# Nanobody design against a carboxypeptidase regulatory-like domain-containing protein

The target is a carboxypeptidase regulatory-like domain-containing protein from a candidate division NC10 bacterium.

Target sequence: MTMRRIGYVALVGWLTVLPSGSPAQEAMDASSLRLRWDVDPPAQGLQTVCGRVFNDQQMAARRVRVRVEGLDERGEVTRRRDGDVLGQISSRSAGLFCVSMAAGAATYRVTVVSVEWVAETQSP

Starting nanobody, numbered sequentially rather than by an antibody scheme: QVQLVESGGGLVQAGDSLRLSCAASGRTDGIYFEGWFRQALGKEREFVAVISWRDGRTYYTDSVKGRFTISRDNAKNTVYLQMNSLKPEDTAVYYCARWVIDDGGDSDEAEQYVYWGQGTQVTVSS

Here is the predicted structure of the unmutated complex.
């Protein structure tokens, strides 16, 4: 199971280059969404990763899915789980996600794997 | 399986306070978050506030920080949203939500569900 080419998207030279700025870099994706997440301490063999997806765009984001990857100390993906952002994310707003998975990863990485951009007036 | 019933909505003026309640019944195992979302007319439903079932941590959308407080009464199986300093842009239908994560021994296939209430209208006039 391979990572999607997101890091390599930045390497291919689009305007979606690797994030710069603060030392604690946010996850980057082609959808222009920013992610911040926290990892809960292990409980009962599980670890939960929760975070927010910030929409700095003029349009709403809906059907947003994230991928949480747990990495070992060598950087190998040992666990991967997709999750949904609840609800839609209006312009200049944030959405919430949580994904539970087996405990034991050394670090976690979160990316957006799908998003639907819609005008603020579109009804579901 | 799970029923959520909101109450406490109404018509108020800017600057007023309201407290919303969400009484839950049915299954209580596997709950991870409970909280509130809102949907203004012609807009998308958005996250407002949630509280973690396991450790009581809270998360707020930026536009309500400092004004809204989420809390939980475990004895009554009820979550509250205290809304202070209400603004016209807080006008929306407010939905209670309960996020359930199946935390059995099979973490490969853990399932996540969201249960929604029917909604309660909050209208803030200027």
């Amino acid at each position: 199971m391979t990572m999607r080419r997101i890091g390599y998207v930045a390497l291919v030279g689009w305007l979606t280059v690797l994030p710069s700025g603060s030392p604690a870099q946010e996850a980057m994706d082609a959808s222009s969404l920013r992610l911040r997440w926290d990892v809960d301490p292990p409980a009962q063999g599980l670890q939960t990763v929760c975070g927010r997806v910030f929409n700095d765009q003029q349009m709403a984001a809906r059907r947003v899915r994230v991928r949480v990857e747990g990495l070992d100390e060598r950087g190998e993906v040992t666990r991967r789980r997709d999750g949904d952002v609840l609800g839609q994310i209006s312009s200049r707003s944030a959405g919430l996600f949580c994904v539970s998975m087996a405990a034991g990863a050394a670090t976690y990485r979160v990316t957006v794997v799908s998003v639907e951009w819609v005008a603020e007036t579109q009804s579901p | 399986q799970v029923q959520l019933v909101e109450s406490g909505g109404g018509l108020v003026q800017a600057g007023d306070s309201l407290r919303l309640s969400c009484a839950a019944s049915g299954r209580t195992d596997g709950i991870y978050f409970e909280g509130w979302f809102r949907q203004a007319l012609g807009k998308e439903r958005e996250f407002v506030a949630v509280i973690s079932w396991r450790d009581g941590r809270t998360y707020y959308t930026d536009s309500v920080k400092g004004r809204f407080t989420i809390s939980r009464d475990n004895a009554k199986n009820t979550v509250y949203l205290q809304m202070n300093s209400l603004k016209p842009e807080d006008t929306a239908v407010y939905y209670c939500a309960r996020w359930v994560i199946d935390d059995g021994g099979d973490s490969d296939e853990a399932e996540q569900y969201v249960y929604w209430g029917q909604g309660t209208q909050v209208t803030v006039s200027s």

All structures and binding effects here are computed predictions, not experimental findings.

1. Mutant R57D+S107N gives a large predicted loss of affinity against the starting design. Binder Arg57 in CDR2 forms a salt bridge with target Asp40, so an aspartate here probably turns attraction into repulsion. Binder Ser107 in CDR3 only grazes the target. The mutant cannot be placed reliably, and the start remains the working design.

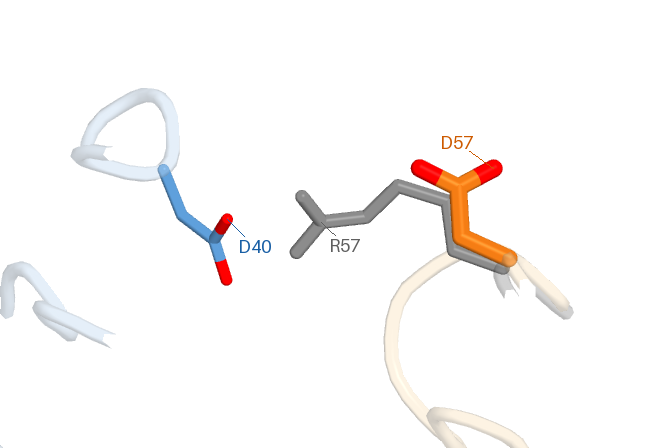
R57D laid onto the earlier pose near target Asp40, with the old side chain gray, the new one orange and the target residue blue. Only one of the repeated predictions is pictured each time, with dashes for its possible hydrogen bonds; a bond that most other predictions lack is treated as absent in the text.

2. Carrying W99R+V100A+A110P, the binder is predicted to interact far more weakly than the working design. Its CDR3 residue Trp99 rests on target Leu86, Leu96 and Cys98, a hydrophobic patch that should suit a charged arginine poorly. The other substitutions affect residues with little or no contact, though proline could distort the loop. No dependable pose emerges to distinguish these explanations.

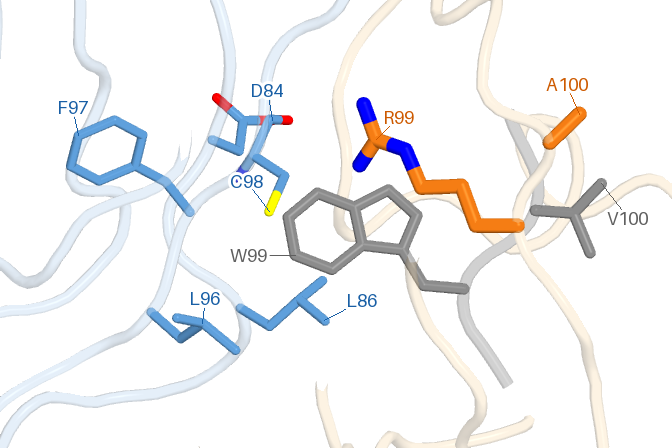
W99R and V100A, with target Asp84, Leu86, Leu96, Phe97 and Cys98.

3. S107G+D108Y on the binder sends predicted binding sharply down. In CDR3, Ser107 only brushes target Leu46, Met101 and Ala102, and binder Asp108 scarcely reaches target Arg79. Such marginal contacts do not explain the loss, and the mutant has no trustworthy pose to inspect.

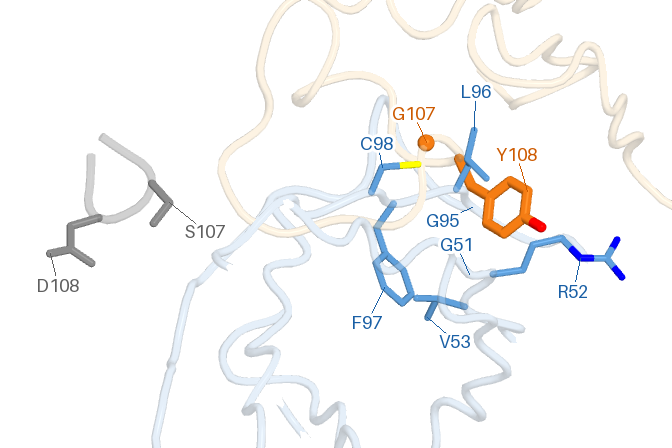
S107G and D108Y laid onto the earlier pose, with target Arg52, Leu96, Phe97 and Cys98.

4. Scoring S52K+E109V suggests better binding, and this becomes the working design. In CDR2, Ser52 has no stable contact, whereas the longer, positive lysine forms a salt bridge with target Asp40. Binder position 109 skims target Arg81 before and after, and framework Lys43 gains a salt bridge to target Glu120. The lysine substitution is the likelier contributor, but it is not tested alone.

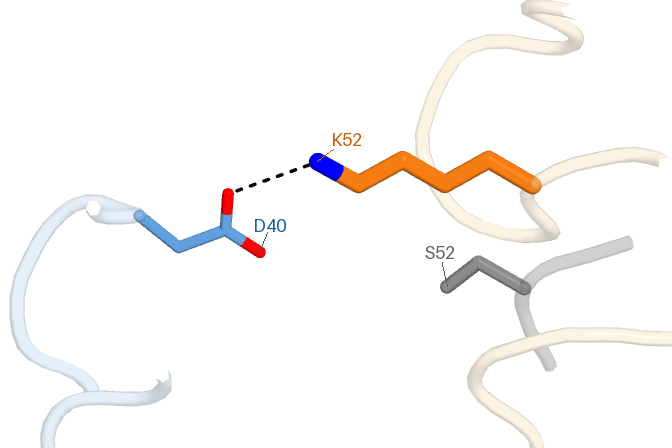
S52K, with target Asp40.

5. Mutant F33V+G105A gives a predicted gain in affinity, and both substitutions are carried forward. In CDR1, Phe33 covers target Cys50, Leu96 and Cys98, of which valine keeps only Cys98; binder position 105 still has no stable contact. Binder Arg54 now meets target Ala43, and binder Gln112 meets target Arg81, although the Lys43 salt bridge and the hydrogen bond from binder Tyr32 to target Asp40 disappear. Less bulk may let the loops settle differently.

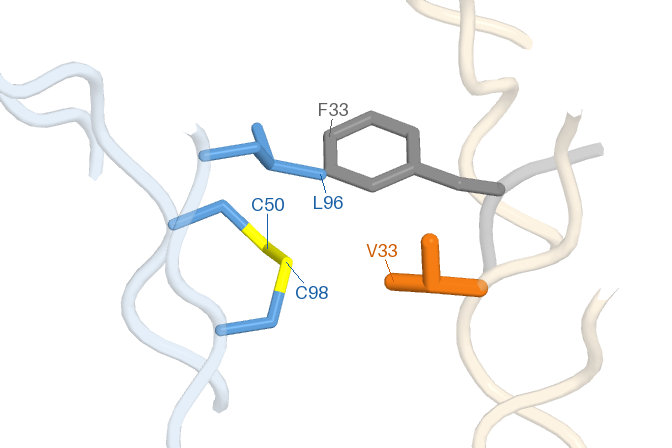
F33V, with target Cys50, Leu96 and Cys98.

6. Carrying V50M+Y59G+V114P, the binder forms a far weaker predicted interaction than the working design. In CDR2, Tyr59 hydrogen-bonds to target Asp38 and lies against target Leu96, and glycine does neither. Binder Met50 and Pro114 retain contact with target Leu96 and Leu86, respectively, but the pose shifts and binder Trp116 leaves Leu86. Removing the tyrosine is a plausible cause, though the others may contribute.

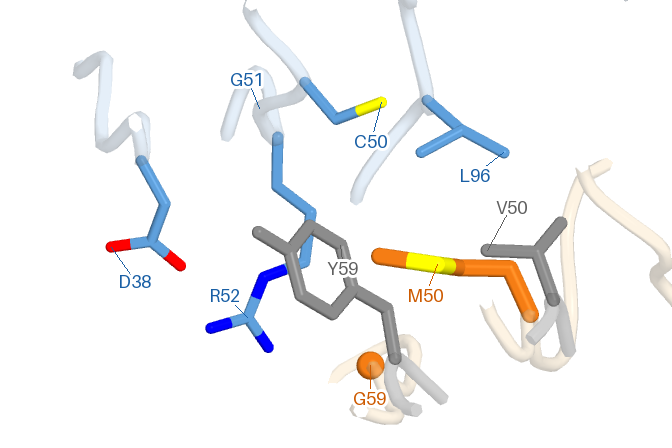
Y59G and V50M, with target Asp38, Cys50, Arg52 and Leu96.

7. Y32I+V50I on the binder brings predicted binding down. The CDR1 ring of Tyr32 sits against target Thr48 and Ser100, which the shorter isoleucine hardly reaches. Binder Ile50 still touches target Leu96, but binder Trp99 loses that contact. Either lost reach or crowding around the leucine could be responsible.

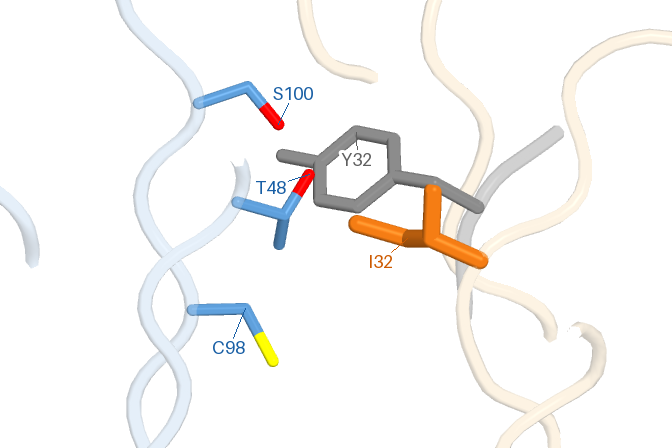
Y32I, with target Thr48, Cys98 and Ser100.

8. Scoring W99F+G104D+E111K suggests far better binding, and all three CDR3 substitutions enter the working design. Binder Phe99 keeps target Leu86 but gives up Leu96, binder Asp104 gains a backbone hydrogen bond to target Arg81, and binder position 111 stays without a stable contact. The pose shifts, bringing framework Glu44, Glu46 and Phe47 against target Gln88, Ser90 and Arg52, respectively, while binder Val33 slips off target Cys98. The benefit may come from this reseating, which cannot be assigned to one substitution.

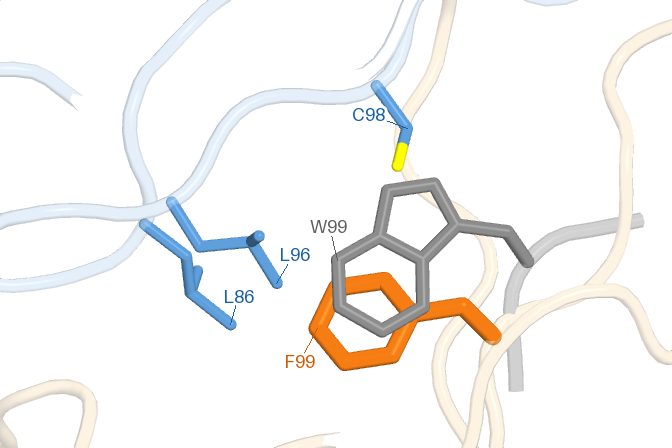
W99F, with target Leu86, Leu96 and Cys98.

9. Mutant V50I+A110V shows a large predicted loss of affinity. In the working design, CDR3 Ala110 nestles against target Arg81 and pairs its backbone with that of target Asp82. Valine hydrogen-bonds to Arg81 instead, and framework contacts with target Gln88, Ser90 and Ala94 are lost. Binder Ile50 stays on target Leu96. Extra bulk at either site may unseat the framework.

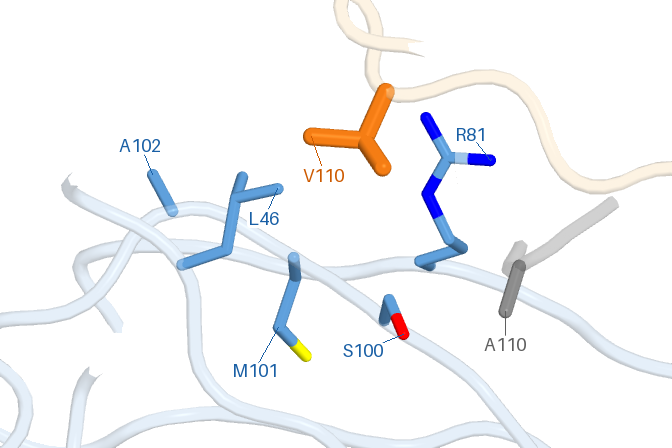
A110V, with the old binder laid onto the new pose, beside target Arg81, Ser100 and Met101.

10. Carrying Y32F+D103V+D108T, the binder is expected to bind more weakly than the working design. Without its hydroxyl, the ring at binder position 32 moves from target Thr48 and Cys50 toward Val99 and Ser100, keeping Cys98. In CDR3, Val103 has no lasting contact, and Thr108 loses the backbone pairing that Asp108 makes with target Asp82. That bond needs no particular side chain, so its loss suggests a change in loop shape.

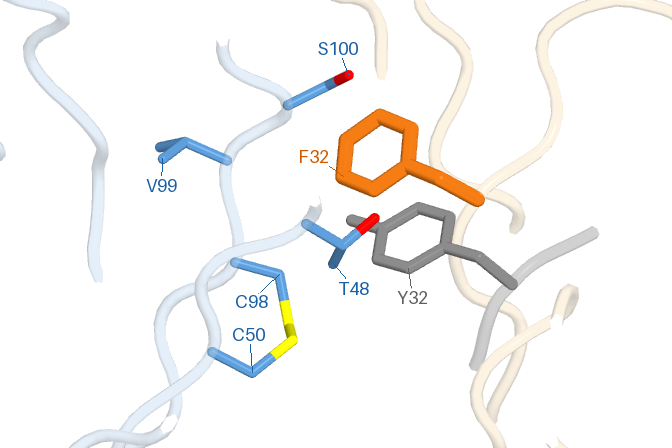
Y32F, with target Thr48, Cys50, Cys98, Val99 and Ser100.

11. I101V+A110V on the binder lowers predicted binding. Both CDR3 residues gain packing, Val101 with target Leu46 and Val110 with target Ser100. However, Val110 again forfeits the backbone pairing with target Asp82, and framework packing on target Ser90 and Ala94 goes too. The new contacts apparently do not repay those they displace.

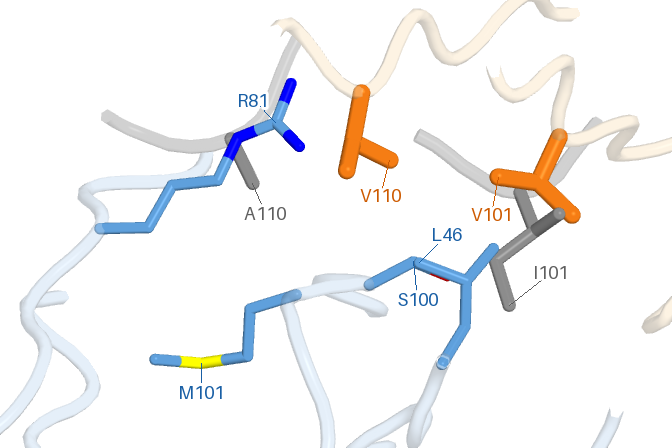
A110V and I101V, with the old binder laid onto the new pose, beside target Leu46, Arg81, Ser100 and Met101.

12. Scoring A105L+D108H+Q112H suggests far poorer binding. Each replaced CDR3 residue has a role: Ala105 touches target Ala102, while Asp108 and Gln112 hydrogen-bond to the target backbone at Asp82 and Asp84, respectively. Leucine and the histidine rings may not fit this closely applied loop, but the modelled pose is too uncertain to tell.

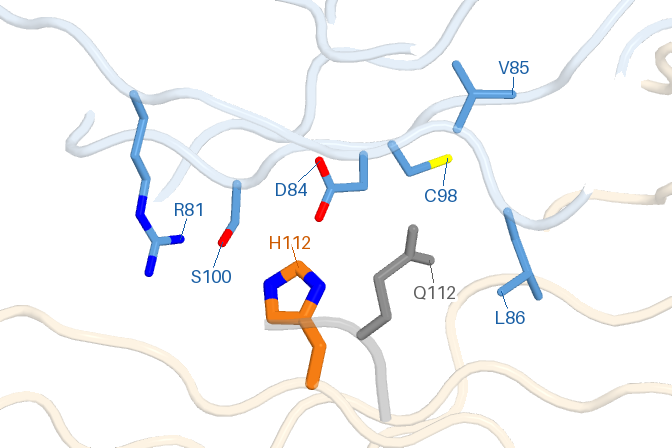
Q112H laid onto the earlier pose, with target Arg81, Asp84, Val85 and Leu86.

13. Mutant I101L+D103Y gives a predicted loss of affinity. Binder Leu101 preserves the contact with target Ser100, and binder Tyr103 leans on target Leu46, which the aspartate only grazes. Between them, however, binder Asp102 loses its salt bridge to target Arg81 and its backbone bond to Ser100. Binder Asp108 also parts from target Asp82, so the added packing seems to cost CDR3 its polar anchoring.

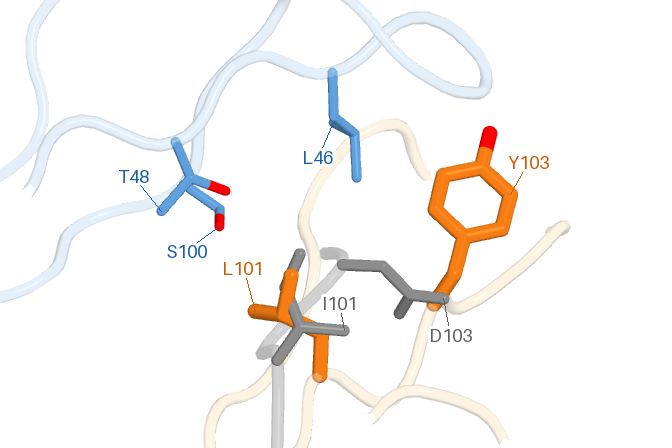
D103Y and I101L, with target Leu46, Thr48 and Ser100.

14. Carrying V50I+R54N+A110L, the binder forms a far weaker modelled interaction than the working design. In CDR2, Arg54 lies on target Pro41 and bonds to its backbone; asparagine bonds to target Asp40 instead. Binder Ile50 remains on target Leu96, while binder Leu110 reaches target Met101 but abandons Asp82. The pose shifts and framework bonds to target Gln88 and Ser90 break, again consistent with limited room at binder position 50 or 110.

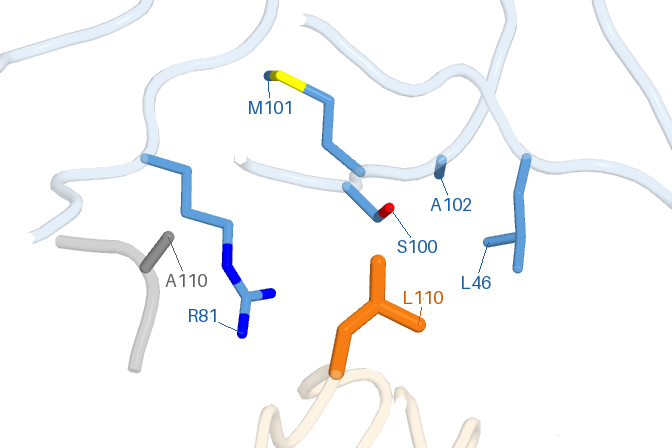
A110L, with the old binder laid onto the new pose, beside target Arg81, Ser100 and Met101.

15. R57Y+V109R on the binder drives predicted binding far down. In the working design, Arg57 forms a salt bridge with target Asp38, and tyrosine offers no stable contact in its place. Binder Val109 fits against target Arg65 and Asp82, whereas arginine merely skims target Arg81, perhaps repelled by these positive neighbors. Framework bonds to target Gln88 and Ser90 are also lost.

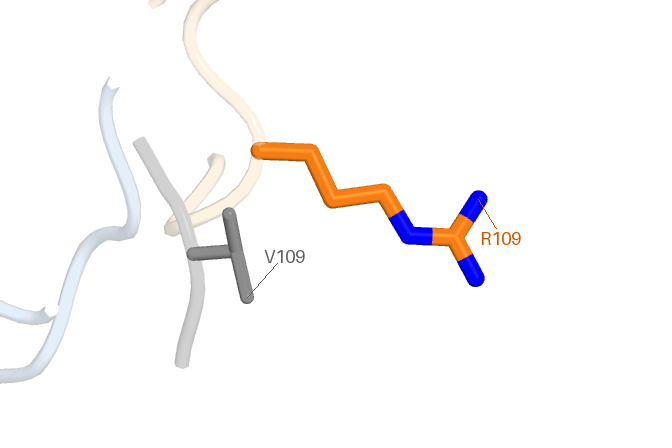
V109R, with the old binder laid onto the new pose and no target residue close enough to draw.

16. Scoring V33I+D104V suggests much poorer binding. Binder Ile33 presses on target Cys50 and Cys98, which valine only brushes, while binder Val104 loses the backbone bond to target Arg81. Binder Asp102 loses its salt bridge, and binder Asp108 its backbone pairing. As in mutant 13, more hydrophobic contact accompanies a disrupted CDR3 network, and either substitution could be the cause.

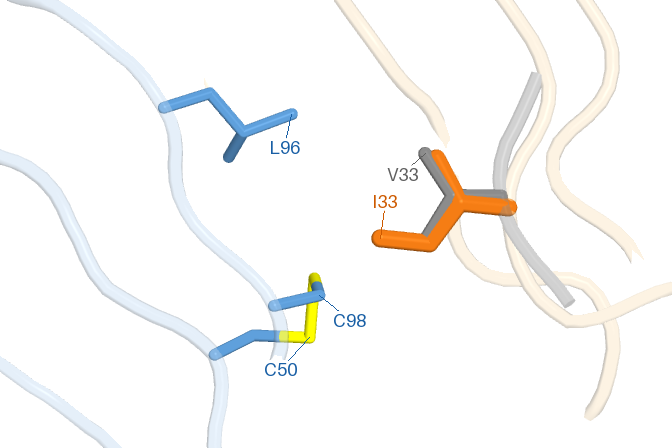
V33I, with target Cys50, Leu96 and Cys98.

17. Mutant Y32L+R54K+D102R shows a large predicted drop in affinity. Binder Leu32 keeps target Thr48 but loses Cys50 and Cys98, and binder Lys54 lacks the arginine's hold on target Pro41. Reversing the charge at binder position 102 removes the salt bridge to target Arg81 and the backbone bonds to Arg81 and Ser100. Repulsion probably contributes, but all three sites lose contacts.

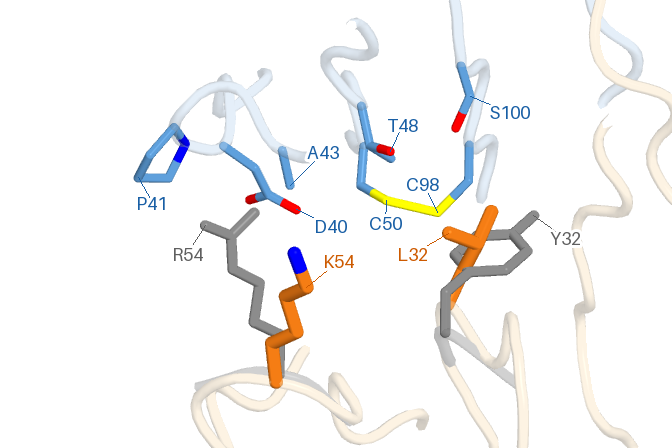
Y32L and R54K, with target Pro41, Ala43, Thr48, Cys50 and Cys98.

The best design overall is mutant 8, which carries F33V+S52K+W99F+G104D+G105A+E109V+E111K. It is predicted to bind far better than the start, and its interface is modelled with confidence.

Final sequence: QVQLVESGGGLVQAGDSLRLSCAASGRTDGIYVEGWFRQALGKEREFVAVIKWRDGRTYYTDSVKGRFTISRDNAKNTVYLQMNSLKPEDTAVYYCARFVIDDDADSDVAKQYVYWGQGTQVTVSS

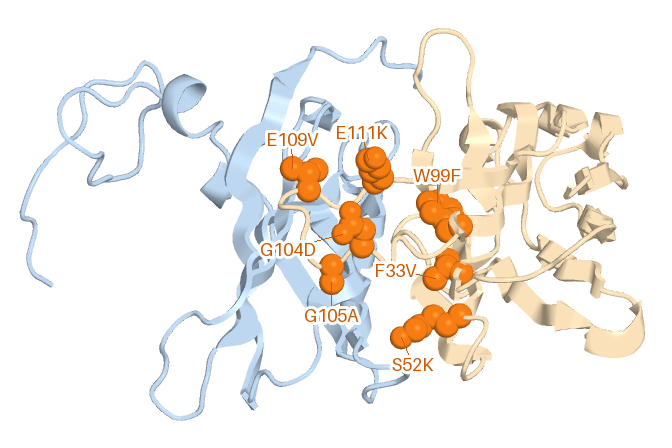
The final complex, with the target pale blue, the binder pale orange and the side chains that differ from the start as orange spheres.

The predictions favor a binder that covers the target's hydrophobic patch without overfilling it. Binder Phe37, Phe99 and Trp116 cover target Leu86; binder Phe47, Val50 and Tyr59 surround target Leu96; and binder Tyr32 spans target Thr48, Cys50 and Cys98. The favored combination has tyrosine at binder positions 32 and 59, valine at 33 and 50, and phenylalanine at 99.

Around that patch, the predictions favor complementary charges and backbone pairing. Binder Lys52 and Arg57 answer target Asp40 and Asp38, binder Arg54 holds target Pro41, and binder Asp102 pairs with target Arg81. In CDR3, Asp104 bonds to target Arg81, Asp108 and a small Ala110 to the backbone of target Asp82, and Gln112 to that of target Asp84. Framework residues 43 to 46 secure the target loop at Gln88 and Ser90.

The models disfavor reversing the charge at binder position 57 or 102, placing arginine at 99 or 109, removing the ring at 32 or 59, replacing Asp108, and enlarging residue 50 or 110. Since every mutant combines substitutions, these individual preferences are inferences. The recurring pattern is that extra packing does not improve predicted binding when the CDR3 hydrogen bonds or framework contacts give way.